How does a small protein grip a surface where greasy side chains sit among charged and polar ones? It has to cover the former while giving the latter partners to replace the water they lose. That is the problem at this site on the RNA polymerase II subunit B1 CTD phosphatase RPAP2 homolog from Pichia kudriavzevii.

Target sequence: MTTVTVDDFKRLIHPLETHPLLTPKEANNLTYQIIELLMDKPCTSQLLQLLARYLTPQAYDALVEERIINHHCGYPLCPYSSSSIHDGEVNTVAKRLNMRAYYKTRYCSKRHYQCSEVFKRQLNSDALFMRVDLDREWFTEGSIENGIVLLEEEEGVVKSLNGLTID

Starting minibinder, 80 residues: MVEEIIKEFEKRAGQIPEEVLELLKQAGEFYRRRKKENPSEEVREQFIQILKNIIEESLEGDEKLKELGLEAIEEVAKKS

In silico complex, binder last:
Amino acid sequence: MTTVTVDDFKRLIHPLETHPLLTPKEANNLTYQIIELLMDKPCTSQLLQLLARYLTPQAYDALVEERIINHHCGYPLCPYSSSSIHDGEVNTVAKRLNMRAYYKTRYCSKRHYQCSEVFKRQLNSDALFMRVDLDREWFTEGSIENGIVLLEEEEGVVKSLNGLTID
Amino acid sequence: MVEEIIKEFEKRAGQIPEEVLELLKQAGEFYRRRKKENPSEEVREQFIQILKNIIEESLEGDEKLKELGLEAIEEVAKKS
Repeated sequence: MTTVTVDDFKRLIHPLETHPLLTPKEANNLTYQIIELLMDKPCTSQLLQLLARYLTPQAYDALVEERIINHHCGYPLCPYSSSSIHDGEVNTVAKRLNMRAYYKTRYCSKRHYQCSEVFKRQLNSDALFMRVDLDREWFTEGSIENGIVLLEEEEGVVKSLNGLTID
Repeated sequence: MVEEIIKEFEKRAGQIPEEVLELLKQAGEFYRRRKKENPSEEVREQFIQILKNIIEESLEGDEKLKELGLEAIEEVAKKS
């Protein structure tokens, strides 16, 4: 199984890279292409952070659902797949309480459910066709995209600080 | 601005398809937020291009109505 990288995504959007603003149809098509790219493959953390530029919370939910339908952990960084992950009826009460009943069939672990929710909460809800400057700097190596923080990275910082402060 | 564009478009074309009207209103709400954050000519130009994108795609195949919508955008943009 191949991990999807920023370079893989760059090839996908190459026809669009001279368009700093997408039309509604182009935006819908790009959203579907992102989902198709990641519904059965993990991606790098750099790519997930970059994808925040293109994803709404609703589009991210659709990606998670397609991963689950394909028997993959809903969190896009995760390579885990198993028939135990499958689409089922959503229990909104269990979701609010972070109960095992909600995440057991959608994610490989509670941790990846939490990682996924942390990422989703940072997403802009503006429709993709209204987002400007989509072609700016995101292809520049070393750039930190959009200030998106992944839970894995945050925990690394917390570990470094535990000798100084109590959580 | 979007209200003026909608009025001008209706003046020229009569009734605007509901799907187009809804997209124009969404763009108008976006523009109001962006203008508060950054009242610049760049933001205004981006908004105008978003409106043109909506008209050109949503009315593909109805060239007369598309022309009237684009003319309405240009007329109002020229005044502001």

The binder's second and third helices face the target's hydrophobic Leu21, Phe129, Met130 and Val132, along with its polar Thr23, Lys25 and Asp126. Each design makes one substitution in the parent sequence, the best binder so far. All structures and effects come from comparing computer-predicted complexes, and none is measured.

## Design 1: Ile50Phe

Binder Ile50, in helix 3, nestles against target Leu21, Phe129 and Met130. What does an aromatic ring do here?

Prediction: The design is predicted to bind far more weakly. No reliable binding arrangement emerges, probably because the ring is too bulky for the space isoleucine fills.

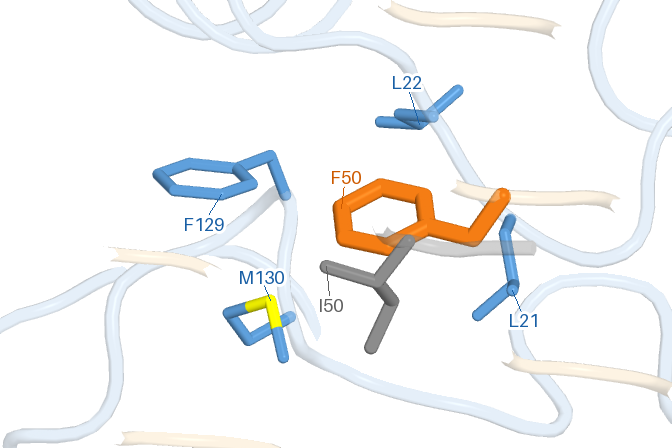
Ile50Phe, with the old side chain gray, the new one orange, and target Leu21, Leu22, Phe129 and Met130 blue. In every panel, a dashed line is a polar contact in that particular model; the text follows the consensus of the predictions, so the two can differ.

## Design 2: Glu57Leu

Binder Glu57, in helix 3, lies against target Thr23 and Lys25, hydrogen bonding to the threonine and to the lysine's backbone. Can leucine stand in?

Prediction: Much weaker binding is expected, and the binder's placement becomes uncertain. Leucine's side chain can make neither hydrogen bond, which likely explains the loss.

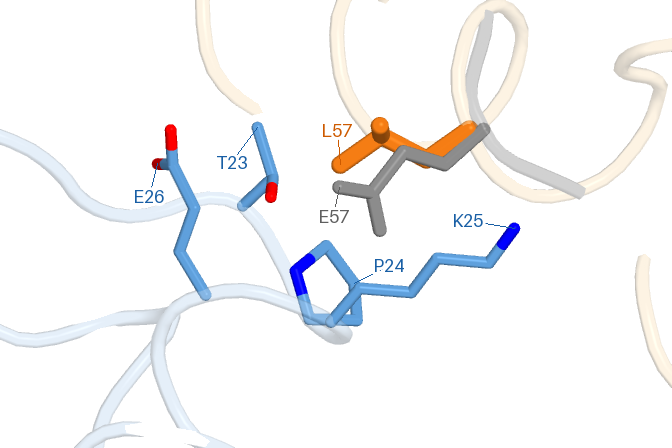
Glu57Leu laid onto the parent's pose, beside target Thr23, Pro24, Lys25 and Glu26.

## Design 3: Glu57Lys

What if the same binder glutamate, beside target Thr23 and Lys25, reverses its charge?

Prediction: This design is modelled as binding far more weakly, with no dependable pose. Lysine cannot accept hydrogen bonds and may also repel target Lys25.

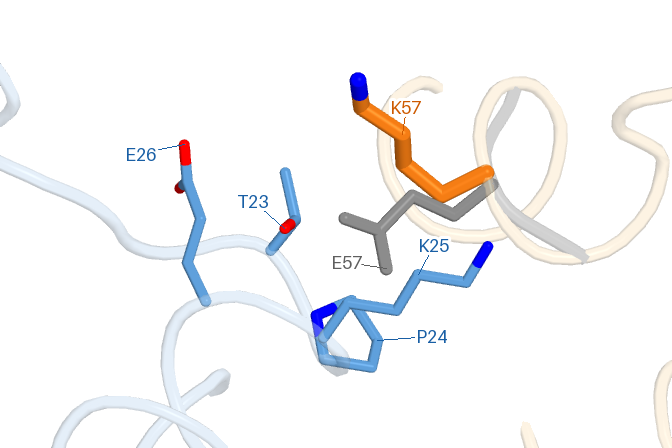
Glu57Lys laid onto the parent's pose, near target Thr23 and Lys25.

## Design 4: Lys25Arg

The binder's own Lys25, in helix 2, has no lasting contact with the target. Does arginine make a difference?

Prediction: Computed binding is about the same, so lysine stays. Arginine keeps the charge and finds no steady partner either.

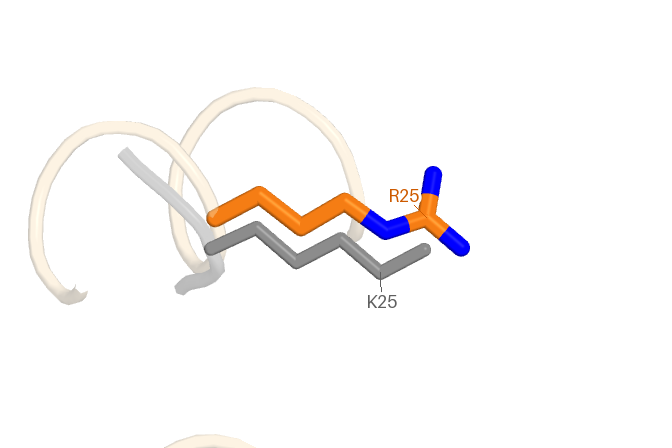
Binder Lys25Arg, with no target residue close enough to draw.

## Design 5: Gln26Met

Binder Gln26, in helix 2, only grazes target Met130. How does methionine fare?

Prediction: It is predicted to bind more tightly, and Gln26Met enters the parent sequence. Met26 rests against target Met130, suggesting that a flexible nonpolar chain suits this neighbor better than an amide.

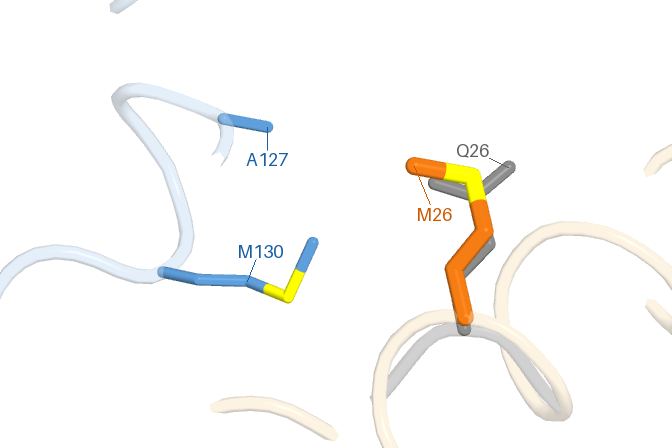
Gln26Met with target Ala127 and Met130.

## Design 6: Glu57Gln

Can a neutral amide of equal length take over binder Glu57's hydrogen bonds to target Thr23 and Lys25?

Prediction: The design is expected to bind more weakly, and its docking is uncertain. Since the shape hardly changes, the negative charge appears to matter.

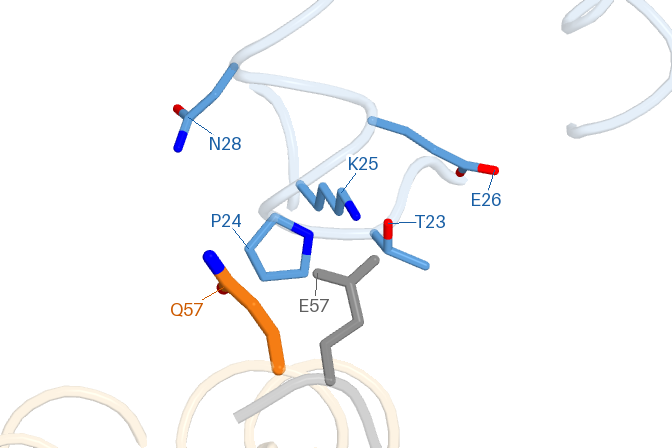
Glu57Gln with target Thr23, Pro24, Lys25, Glu26 and Asn28.

## Design 7: Glu57Asn

What about a shorter amide where binder Glu57 meets target Thr23 and Lys25?

Prediction: Modelled binding weakens sharply, and no trustworthy complex forms. The missing carboxylate is again a likely cause.

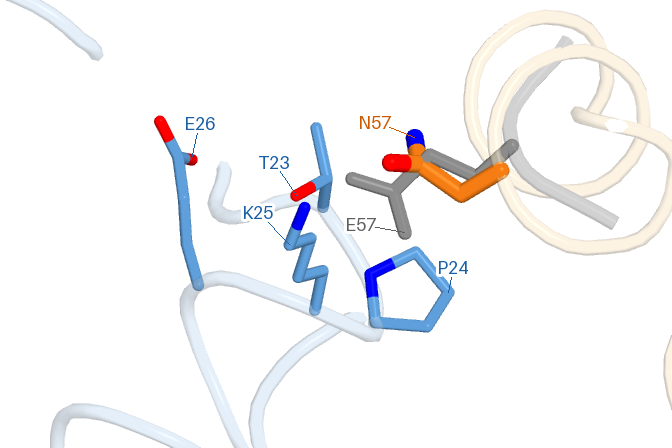
Glu57Asn with target Thr23, Pro24, Lys25 and Glu26.

## Design 8: Glu57Asp

And if binder Glu57 gives way to a shorter acid beside target Thr23 and Lys25?

Prediction: Tighter binding is predicted, and Glu57Asp joins the parent sequence. Asp57 keeps the earlier contacts, adds packing against target Pro24, and hydrogen bonds through its own backbone to target Lys25. The shorter chain probably draws the helix closer while preserving the charge that asparagine lacks.

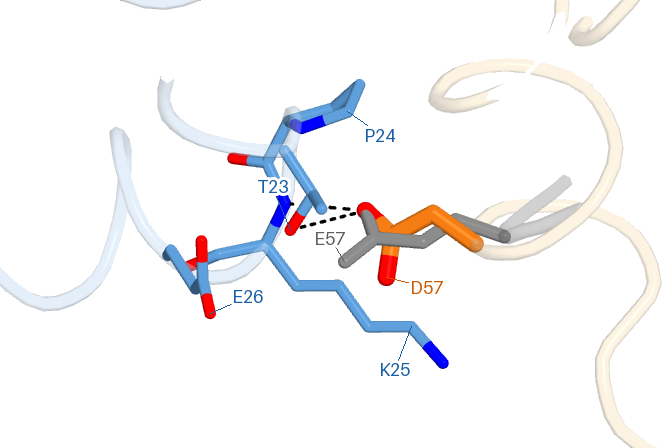
Glu57Asp with target Thr23, Pro24, Lys25 and Glu26.

## Design 9: Ile54Leu

Binder Ile54, in helix 3, presses on target Phe129. Is its isomer interchangeable with it?

Prediction: The leucine design is computed to bind far more weakly. Leu54 still meets Phe129, but binder Leu23 loses that ring, and binder Asp57 no longer packs against target Thr23. Moving the branch point seems to disturb the fit across the interface.

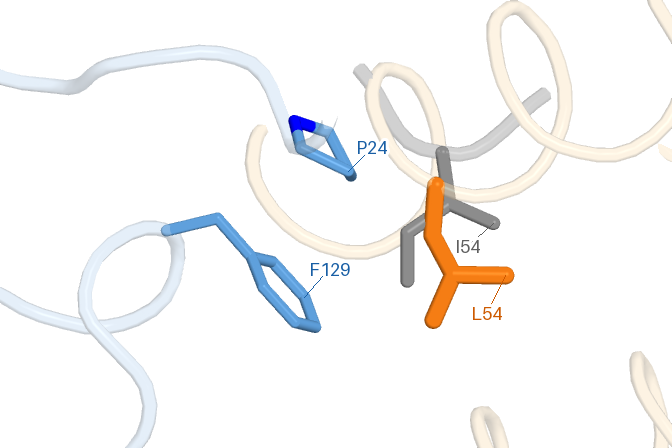
Ile54Leu with target Pro24 and Phe129.

## Design 10: Arg33Leu

Binder Arg33, in helix 2, forms a salt bridge with target Asp126. What follows when leucine replaces it?

Prediction: Expected binding is weaker. Leu33 makes no lasting target contact, so the lost charge pair apparently goes uncompensated.

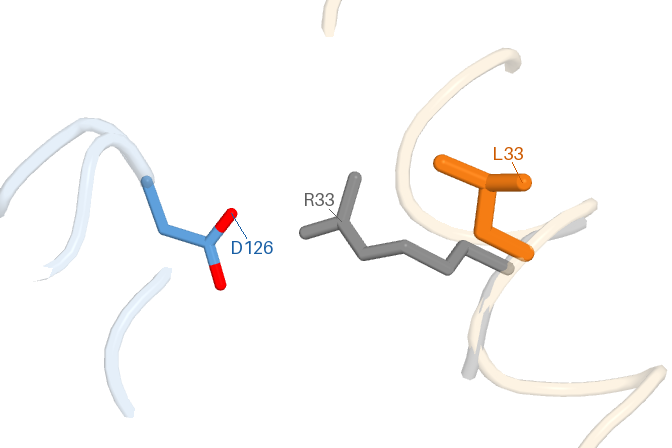
Arg33Leu with target Asp126.

## Design 11: Ala27Met

Binder Ala27, in helix 2, brushes target Met130. What does a longer nonpolar side chain bring?

Prediction: The design is predicted to bind much more weakly and cannot be placed with confidence. Unlike position 26, this spot probably lacks room for methionine.

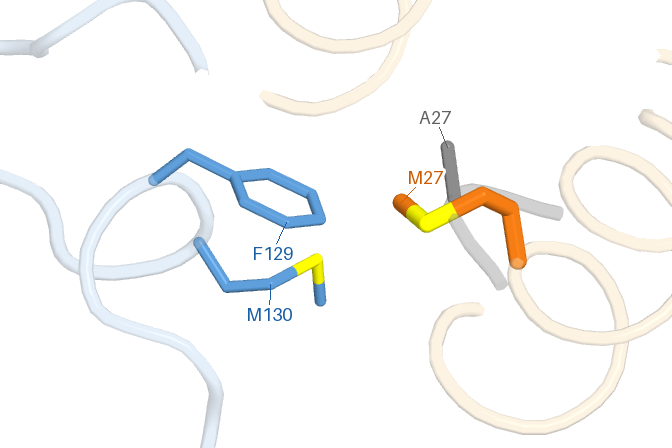
Ala27Met with target Phe129 and Met130.

## Design 12: Asp57Thr

Binder Asp57 contacts target Thr23, Pro24 and Lys25. Can threonine's hydroxyl do the same work?

Prediction: Computed binding falls steeply, leaving the pose in doubt. Being short and polar seems insufficient without the negative charge.

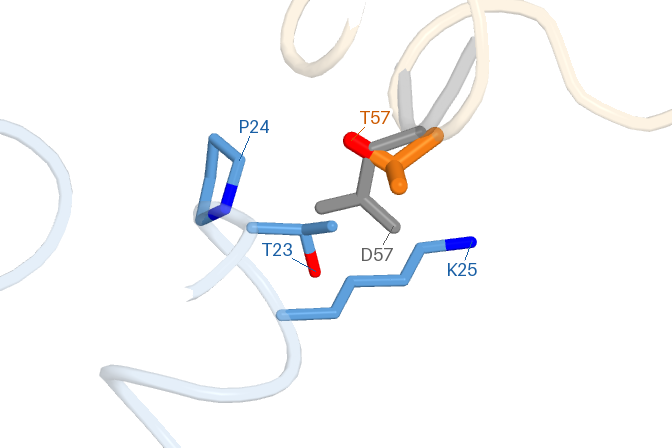
Asp57Thr laid onto the parent's pose, beside target Thr23, Pro24 and Lys25.

## Design 13: Asp57Tyr

How does a large phenol behave where binder Asp57 meets target Thr23, Pro24 and Lys25?

Prediction: This binder is expected to bind far more weakly. Tyr57 touches target Pro24 and hydrogen bonds to target Asn28, but aspartate's hydrogen bonds vanish and binder Leu23 leaves target Phe129. The new contacts appear to be poor compensation.

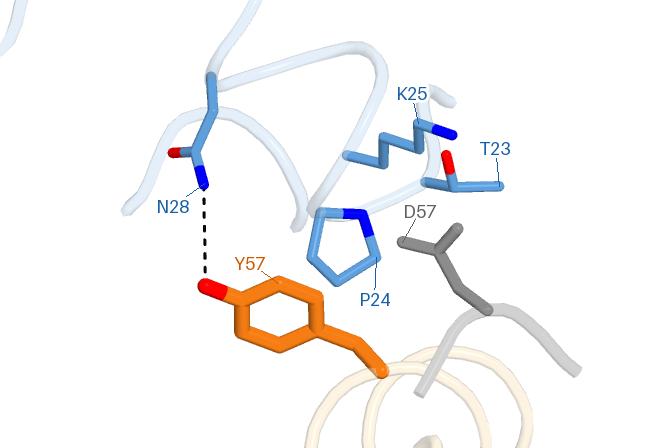
Asp57Tyr with target Thr23, Pro24, Lys25 and Asn28.

## Design 14: Lys79Arg

Binder Lys79, in helix 4, has no regular partner on the target. What changes with arginine?

Prediction: Modelled binding is essentially unchanged, and the parent sequence stands. Arg79 gains no steady contact. The close approach of two acids, binder Glu42 and target Asp133, disappears without evident benefit.

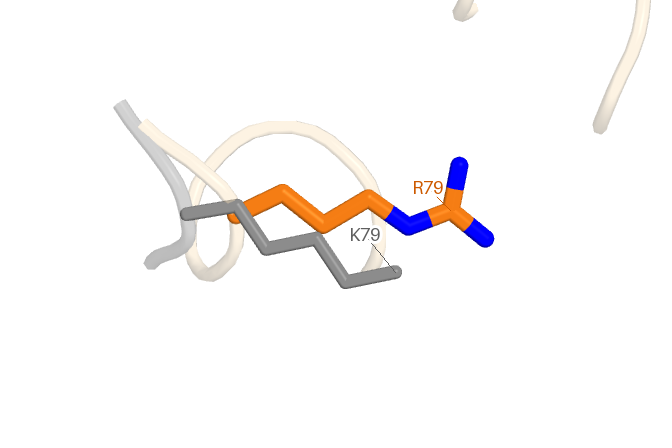
Lys79Arg, with no target residue near enough to show.

## Design 15: Phe30Asn

Binder Phe30, in helix 2, leans on target Asp126 and Met130. What happens when a small amide replaces the ring?

Prediction: The design is predicted to bind more tightly, and Phe30Asn is carried forward. Asn30 still touches Met130 and now hydrogen bonds to Asp126, while binder Arg34 settles against target Val132. A hydrogen bond donor plausibly suits the charged aspartate better than a nonpolar ring does.

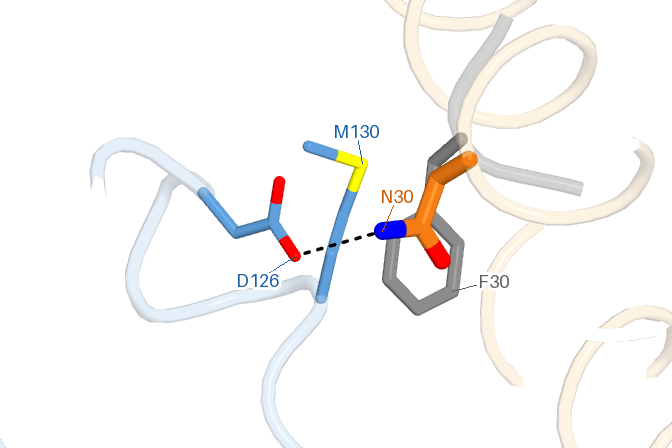
Phe30Asn with target Asp126 and Met130.

## Design 16: Lys25Tyr

Binder Lys25 still makes no persistent target contact. Does an aromatic residue alter anything?

Prediction: Expected binding holds level, and lysine is retained. Tyr25 also fails to engage the target, consistent with a position outside the interface.

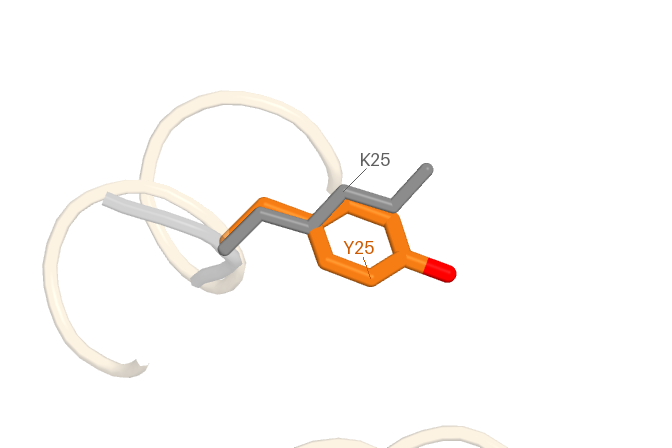
Binder Lys25Tyr, with no target residue within drawing range.

## Design 17: Ile5Val

Binder Ile5, in helix 1, has no stable contact with the target. What does removing one carbon do?

Prediction: The design is computed to bind about as tightly as the parent sequence, which is kept. Val5 likewise has no steady target partner, and the fold seems to tolerate it.

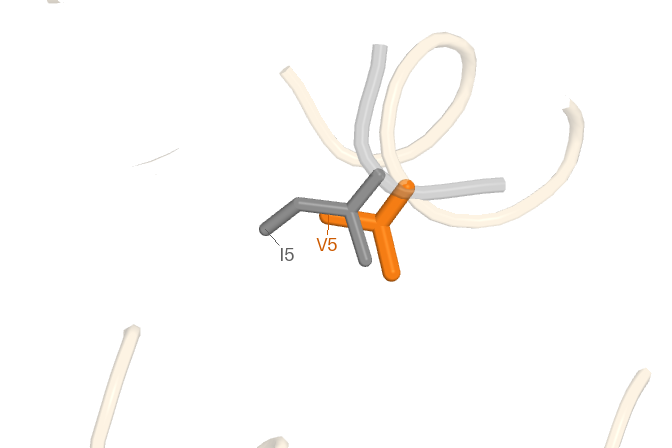
Ile5Val, with no target residue close enough to appear.

## Design 18: Arg34Ile

Binder Arg34, in helix 2, lies against target Val132. How does a branched hydrocarbon compare?

Prediction: Far weaker binding is predicted. Ile34 contacts target Asp126 instead, and binder Asn30 trades its hydrogen bond with Asp126 for simple packing and a bond to the backbone of target Ala127. Binder Met26 reaches target Phe129, and binder Glu42 parts from target Asp133. These gains probably cannot offset crowding a charged aspartate with hydrocarbon while removing one of its partners.

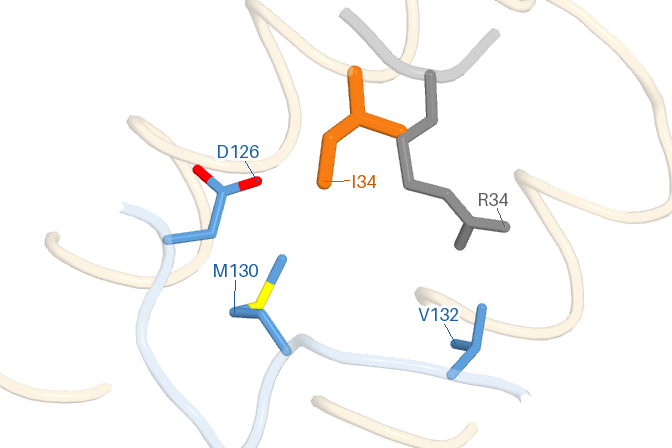
Arg34Ile with target Asp126, Met130 and Val132.

## What does this target want?

The best design is Gln26Met/Phe30Asn/Glu57Asp, predicted to bind far more tightly than the start, with a confidently modelled interface.

Final sequence: MVEEIIKEFEKRAGQIPEEVLELLKMAGENYRRRKKENPSEEVREQFIQILKNIIEDSLEGDEKLKELGLEAIEEVAKKS

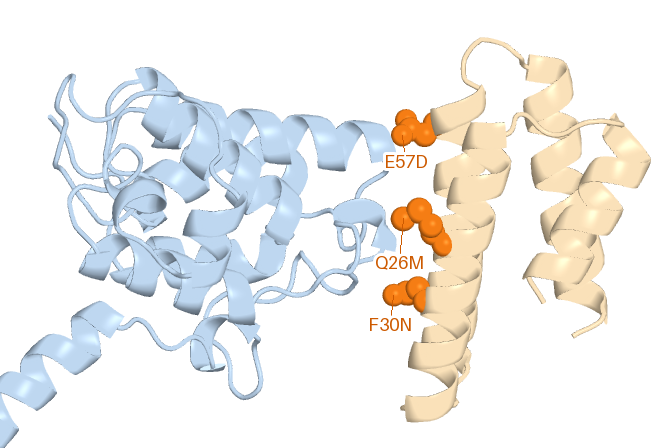
The final complex, with the target pale blue, the binder pale orange, and the side chains of Gln26Met/Phe30Asn/Glu57Asp as orange spheres.

The predictions favor a closely fitted hydrophobic center, with binder Leu23, Ile50 and Ile54 around target Phe129. Isoleucine is preferred over phenylalanine at 50 and leucine at 54, and small alanine over methionine at 27. Methionine is favored at 26, although its packing against target Met130 is not among the final model's steady contacts.

Around that center, they favor matched polar groups. Binder position 57 calls for an acid, preferably aspartate, to engage target Thr23 and Lys25. Target Asp126 is best served by a donor at binder 30 and a positive charge at 33, while binder Arg34 rests on target Val132.

The predictions argue against extra bulk in the center, neutral or positive residues at 57, and hydrocarbon replacements for the arginines at 33 and 34. They are indifferent to the substitutions tried at binder positions 5, 25 and 79.